User: The target is a STAS domain-containing protein from Wohlfahrtiimonas: MSDCLKATGQGVYQLIGEFNKFTIPEYDRVIRTAFKNEAPSLLSLNAVSRCDSAFVALLISYKHDYPSLALDAIPEQLSKLLMLYNVANWFTH

The starting binder is a nanobody: QLQLVESGGGLVQAGGSMRLSCAASRNIDNDIVGWHRQAPGKQRELVAKILLRFIDYADSVKGRFTISRDNTKNTVYLQMNSLKVEDTAVYYCAATNIAAEEPYWGQGTQVTVSS

Predicted complex (target, then binder):
């Protein structure tokens, strides 16, 4: 169905592709539909090819709605952005 | 363009309380809003920050300071209780819209705690 998301079961999802201010509005719609069917527990980011600060805002919104959500395989680019905005600790707790 | 105006600073005796306000010129519901302080001869440090349900405090103020917001007034507050002389500093409000990468700072308000 969607090229941006792969569900692997039991609340484990993989995000795929480029996440920026232009792609996020459509991708968010697809992802949230999936999350309503099965709440996320782990979100793998190893297939995210490019991202920017809009992706950080997107992930914060998911963590807000699903407080126990954990991230896996965080790309170095994303890790730097999380540190820049001083929000990395919100994803390690 | 965002303007931030801090208010509520002044002189207070140790053990007292004070509330700072940061009024924004636009909606800041989706901004990281933080209070920072800079004492004479020291580096500016984060005191507290808020975004959505997420709130963090510096260890030195936990249990004494409370950050909150009133989204109907585009205003963020810092309630400071059990004030100590070491809390004396200029307090700055900062707001960052992460998606737009636009950080903004207020001009600061002086807080002086006398013994």
């Amino acid at each position: 169905m969607s090229d941006c998301l792969k569900a692997t079961g039991q609340g484990v999802y993989q995000l795929i592709g480029e996440f920026n201010k232009f792609t996020i509005p459509e991708y968010d719609r697809v992802i949230r539909t999936a999350f309503k069917n099965e709440a996320p527990s782990l979100l793998s980011l190893n297939a995210v090819s490019r991202c920017d600060s809009a992706f950080v805002a997107l992930l914060i919104s998911y963590k807000h709605d699903y407080p126990s959500l954990a991230l896996d395989a965080i790309p170095e680019q994303l890790s730097k952005l999380l540190m820049l905005y001083n929000v990395a600790n919100w994803f390690t707790h | 363009q965002l303007q931030l105006v801090e208010s509520g600073g002044g002189l207070v005796q140790a053990g007292g309380s004070m509330r700072l306000s940061c009024a924004a010129s636009r909606n800041i519901d989706n901004d990281i809003v933080g209070w920072h302080r800079q004492a004479p001869g020291k580096q500016r440090e984060l005191v507290a920050k808020i975004l959505l349900r997420f709130i963090d405090y510096a260890d030195s103020v936990k249990g004494r300071f409370t950050i909150s917001r009133d989204n109907t007034k585009n205003t963020v507050y810092l309630q400071m209780n059990s004030l100590k002389v070491e809390d004396t500093a200029v307090y700055y409000c900062a707001a960052t819209n992460i998606a737009a990468e636009e950080p903004y700072w207020g001009q600061g308000t002086q807080v002086t705690v006398s013994s």

Which site is in play?

Reply: A mostly helical patch of the target, where nonpolar Ala54, Val56, Ala57 and Ile60 and aromatic His64, Tyr85 and Trp90 lie alongside polar Ser53, Asn86 and Asn89. The starting nanobody has no reliably predicted placement. All structures and outcomes here are computed, and none is confirmed by experiment. Numbering is sequential along each chain.

User: What do Ile55→Thr in the binder's CDR2 and Ala100→Glu in CDR3 do?

Reply: Predicted affinity falls. Both mutations add polarity, but neither design docks convincingly, so no contacts explain the result.

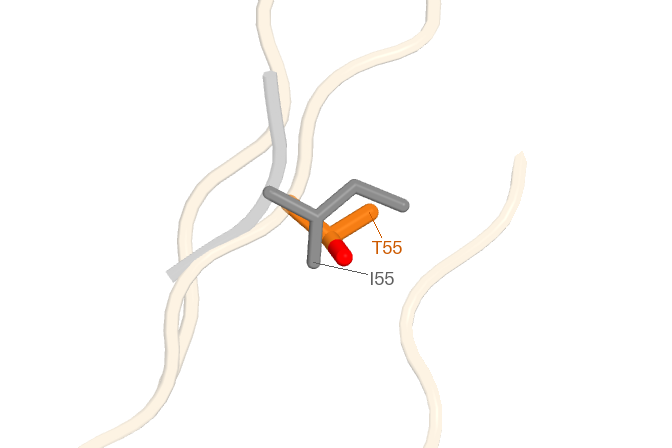
Ile55→Thr, with the old binder laid onto the new pose, the old side chain gray and the new orange; target residues, blue in close-ups, are too distant to draw. The close-ups each come from a single predicted structure, whose polar contacts are dashed; only those that persist from model to model count as bonds in the text.

User: And Asp56→Met in CDR2 with Ile98→Asn in CDR3?

Reply: Computed binding goes down. One loop loses a charge and the other a hydrophobic side chain, but the placement remains too uncertain to show which matters.

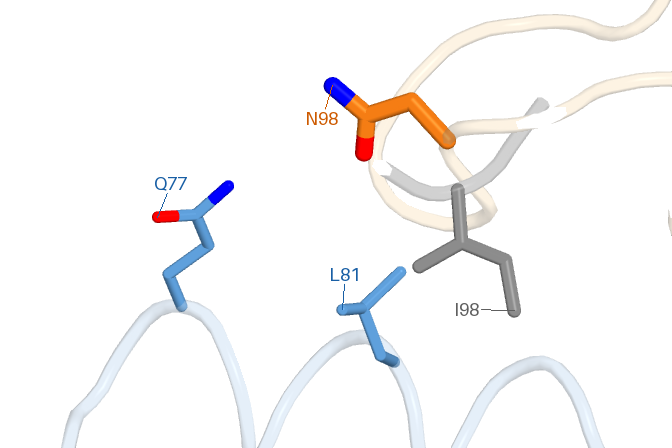
Ile98→Asn with target Gln77 and Leu81, the old binder laid onto the new pose.

User: What about Ala99→Tyr in CDR3?

Reply: This is predicted to diminish binding. A methyl group becomes a bulky aromatic side chain, again with no dependable contacts to interpret. The starting sequence remains the best design so far.

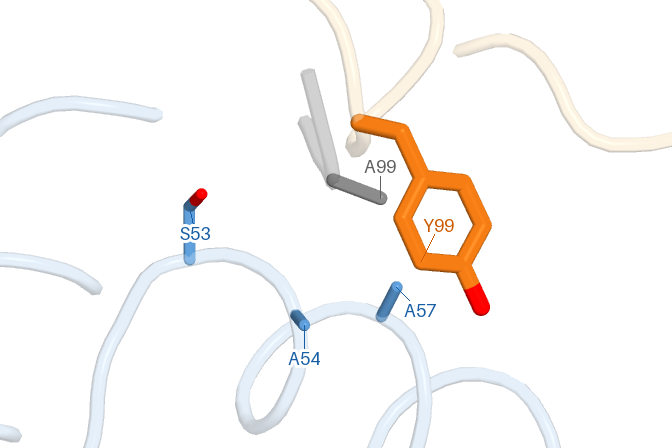
Ala99→Tyr with target Ser53, Ala54 and Ala57.

User: And Leu52→Tyr in CDR2?

Reply: The modelled interface improves greatly. The nanobody now takes a definite position, with Tyr52 against target Ile60 and His64. A flat ring plausibly fits this aliphatic and aromatic pair better than branched leucine. The mutation is carried forward.

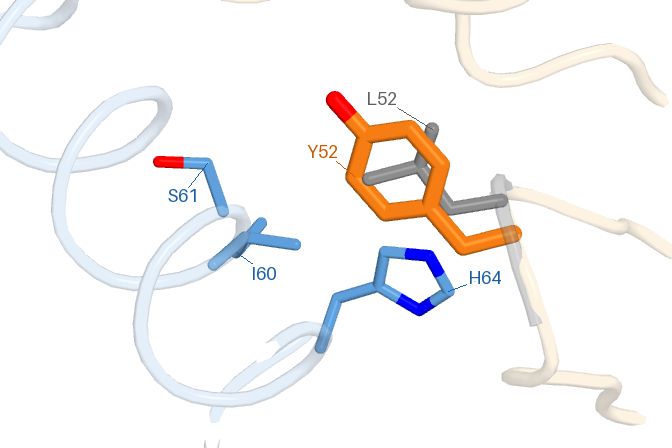
Leu52→Tyr with target Ile60, Ser61 and His64.

User: How do Ile32→Trp in CDR1 and Lys49→Val in CDR2 fare?

Reply: Predicted affinity falls sharply, and the placement becomes uncertain. Both original residues rest against target Trp90, and Lys49 also hydrogen-bonds to the backbone of target Asn86. Tryptophan may crowd this spot, and valine's side chain cannot make that bond, but the trial does not separate the two.

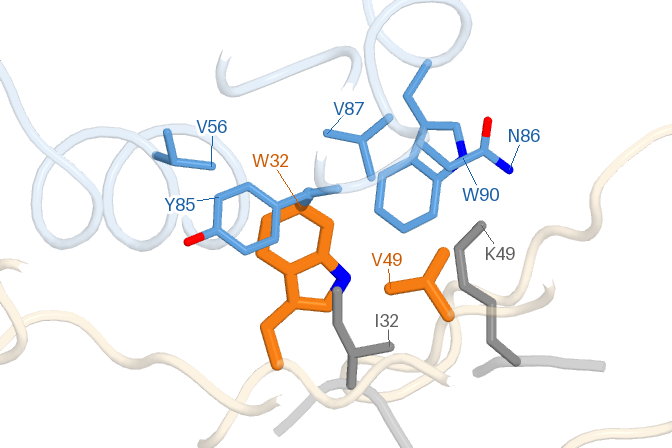
Ile32→Trp and Lys49→Val with target Tyr85, Asn86, Val87 and Trp90.

User: What about Tyr52→Phe with Arg53→Lys?

Reply: Computed binding goes down steeply, leaving no trustworthy pose. Beforehand, Tyr52 lies against target Ile60 and His64, while Arg53 leans on His64 and hydrogen-bonds to its side chain and backbone. Lysine may fail to reproduce arginine's spread of donors, though the lost tyrosine hydroxyl could also matter.

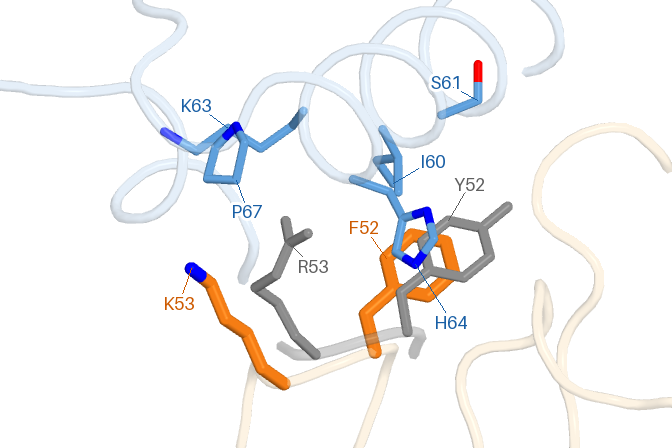
Tyr52→Phe and Arg53→Lys with target Ile60, Lys63, His64 and Pro67.

User: And Asp56→Leu with Ile98→Thr?

Reply: The modelled interface deteriorates badly and loses its defined arrangement. Asp56 hydrogen-bonds to target Asn89 and Trp90, which leucine's side chain cannot do. Ile98 covers target Ser53, Val56, Ala57 and Tyr85, a largely nonpolar surface that probably suits smaller, polar threonine less. Either loss could be responsible.

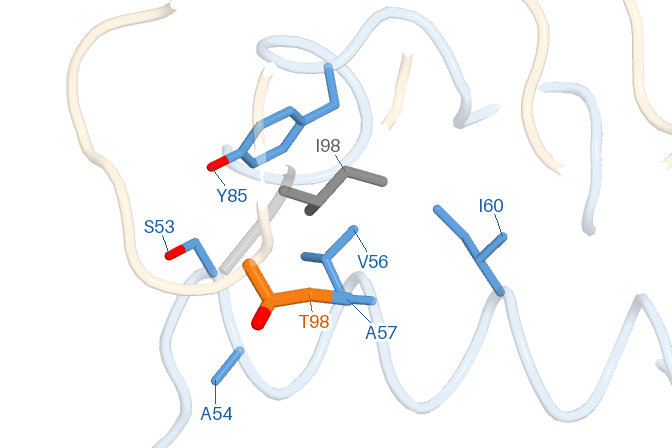
Ile98→Thr with target Ser53, Val56, Ala57 and Tyr85.

User: What happens with Tyr52→Thr and Asp56→Thr?

Reply: Together they are predicted to diminish binding severely, and the docking turns unreliable. Threonine lacks the ring that meets target Ile60 and His64, and may not reproduce aspartate's bonds to target Asn89 and Trp90. The best design so far still carries only Leu52→Tyr.

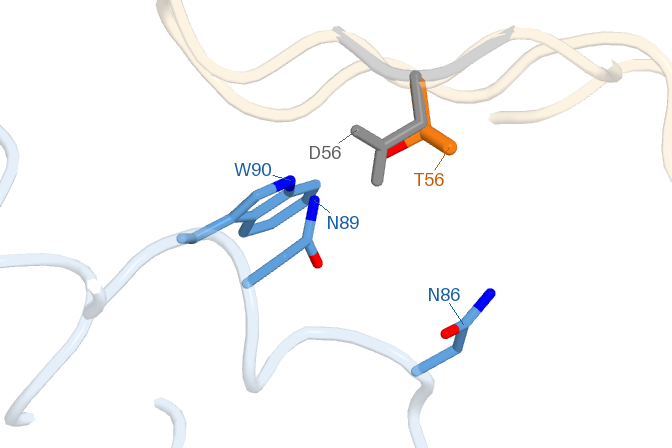
Asp56→Thr with target Asn86, Asn89 and Trp90, the variant laid onto the earlier pose.

User: And Ile32→Leu with Leu51→Met in CDR2?

Reply: Predicted affinity rises, and both are kept. Their partners stay the same: target Trp90 for residue 32, and Ile60 and Trp90 for residue 51. Elsewhere, binder Tyr52 gains contact with target Ser61, while the backbone of binder Ile98 loses its hydrogen bond to target Ser53. The reshaped hydrophobic pair may fit more snugly, though neither mutation can be credited alone.

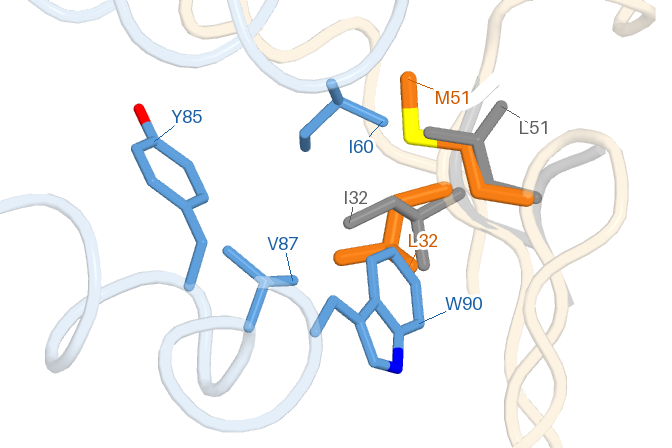
Leu51→Met and Ile32→Leu with target Ile60, Tyr85, Val87 and Trp90.

User: What does Asp56→Asn do?

Reply: Computed binding holds about level, so aspartate stays. Asparagine keeps the bonds to target Asn89 and Trp90 and adds one to the Asn86 backbone, while binder Lys49 switches its bond from there to the Tyr85 backbone. Binder Leu32 gains target Tyr85 and Val87, and Tyr52 loses Ser61. Hydrogen bonding appears to matter more than charge at position 56.

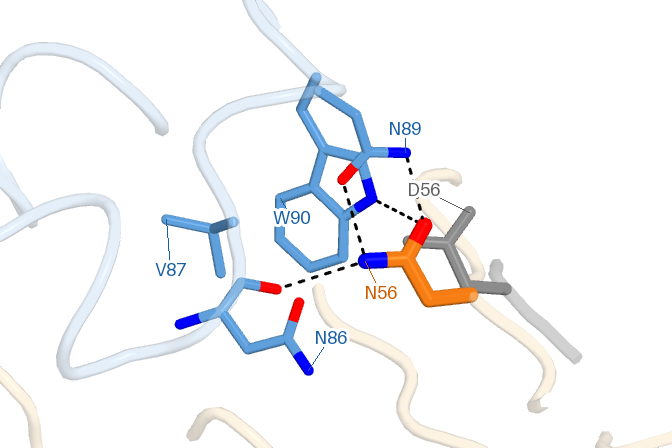
Asp56→Asn with target Asn86, Val87, Asn89 and Trp90.

User: And Lys49→Phe?

Reply: Predicted affinity falls a long way, with no clear placement left. Lysine lies along target Trp90 and bonds to the Asn86 backbone. A rigid phenyl ring offers no donor and may be too wide for the space.

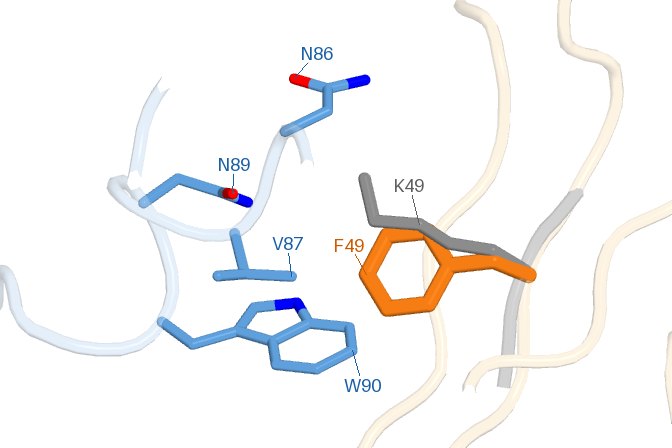
Lys49→Phe with target Asn86, Val87, Asn89 and Trp90, the variant laid onto the earlier pose.

User: How about Ala99→Phe with Glu101→Thr in CDR3?

Reply: The modelled interface deteriorates drastically, and the pose is no longer dependable. Ala99 sits against target Ala54, where phenylalanine may not fit. Glu101 touches and hydrogen-bonds to target Ser53, which shorter threonine may not reach. Their shares of the loss are unknown.

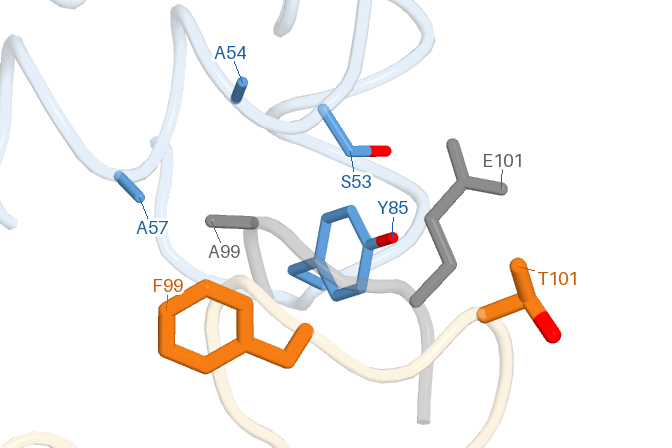
Glu101→Thr and Ala99→Phe with target Ser53, Ala54, Ala57 and Tyr85, the variant laid onto the earlier pose.

User: And Lys49→Gln with Pro103→Glu in CDR3?

Reply: The pair is predicted to boost binding and joins the best design so far. Glutamine preserves lysine's bond to the target Asn86 backbone and its contact with Trp90, without the charge. Residue 103 has no consistent target contact in either form, while binder Thr96 newly meets target Tyr85. These contacts do not reveal which mutation helps.

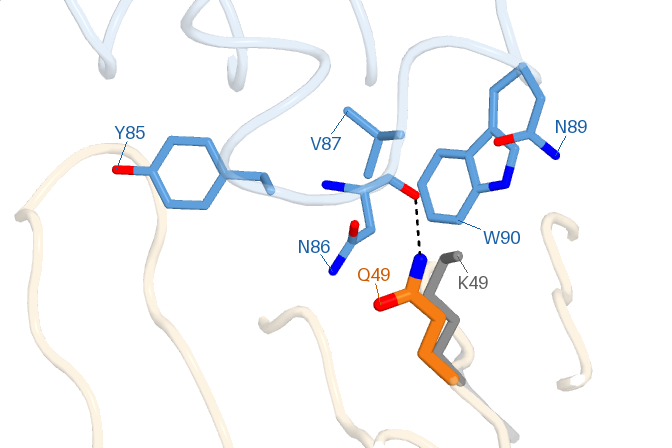
Lys49→Gln with target Tyr85, Asn86 and Trp90.

User: What about Ala99→Val?

Reply: Computed binding goes down. Valine touches target Ala54 just as alanine does. Since tyrosine also fares worse here, as does the pair containing phenylalanine, there is probably little room beyond a methyl group.

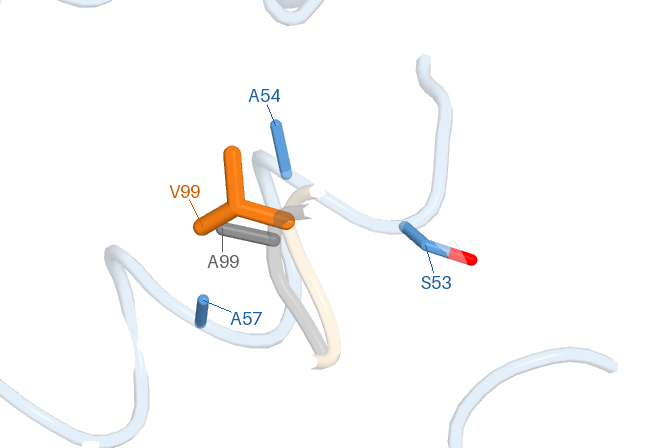
Ala99→Val with target Ser53, Ala54 and Ala57.

User: And Leu32→Ile with Tyr52→Phe?

Reply: Predicted affinity falls. Residue 32 still meets target Trp90, and residue 52 still meets Ile60 and His64, so the contacts leave the drop unexplained. The pose survives with phenylalanine, hinting that Arg53→Lys contributes to the earlier loss of placement, although the surrounding sequence differs.

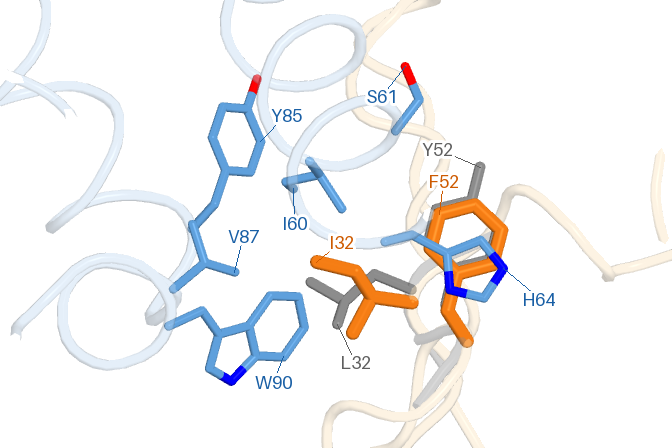
Tyr52→Phe and Leu32→Ile with target Ile60, His64 and Trp90.

User: What does Glu101→Asn do?

Reply: Predicted affinity is essentially unchanged, so glutamate stays. Asparagine gives up target Ser53 and hydrogen-bonds to Tyr85 instead, while the backbone of binder Ile98 regains its bond to Ser53. The exchanges seem to balance.

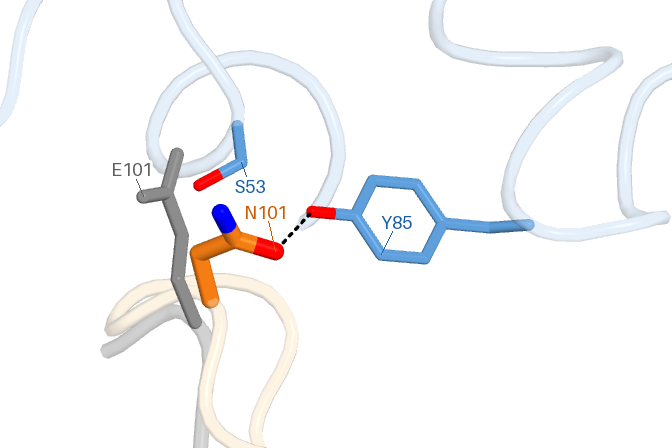
Glu101→Asn with target Ser53 and Tyr85.

User: Which design is best overall?

Reply: The one carrying Ile32→Leu, Lys49→Gln, Leu51→Met, Leu52→Tyr and Pro103→Glu, with a confidently modelled interface and predicted binding far above the start: QLQLVESGGGLVQAGGSMRLSCAASRNIDNDLVGWHRQAPGKQRELVAQIMYRFIDYADSVKGRFTISRDNTKNTVYLQMNSLKVEDTAVYYCAATNIAAEEEYWGQGTQVTVSS

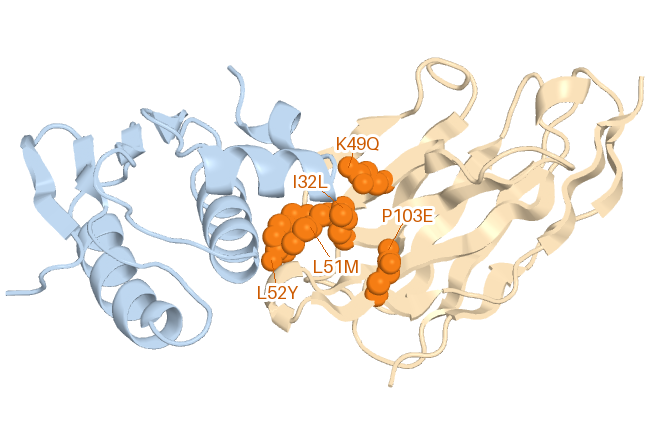
The final complex, with the target pale blue, the binder pale orange and side chains that differ from the start as orange spheres.

User: What does this target want from a binder?

Reply: The predictions favor a CDR2 that covers target Ile60, His64 and Trp90. On the binder, that means tyrosine at 52, the clearest single gain, with Arg53 bonding to His64 and the untested Phe54 spanning all three. Hydrophobic Leu32 and Met51 settle against Trp90. Beside them, hydrogen-bonding side chains are favored: glutamine or lysine at 49, and aspartate or asparagine at 56.

In CDR3, they favor hydrophobic Ile98 over target Val56, Ala57 and Tyr85, a small alanine at 99, and glutamate or asparagine at 101. They disfavor phenylalanine at 49 and added bulk at 99. On the weaker evidence of paired mutations, they also disfavor tryptophan at 32, valine at 49, lysine at 53, nonpolar residues at 56, and small polar ones at 52 or 98.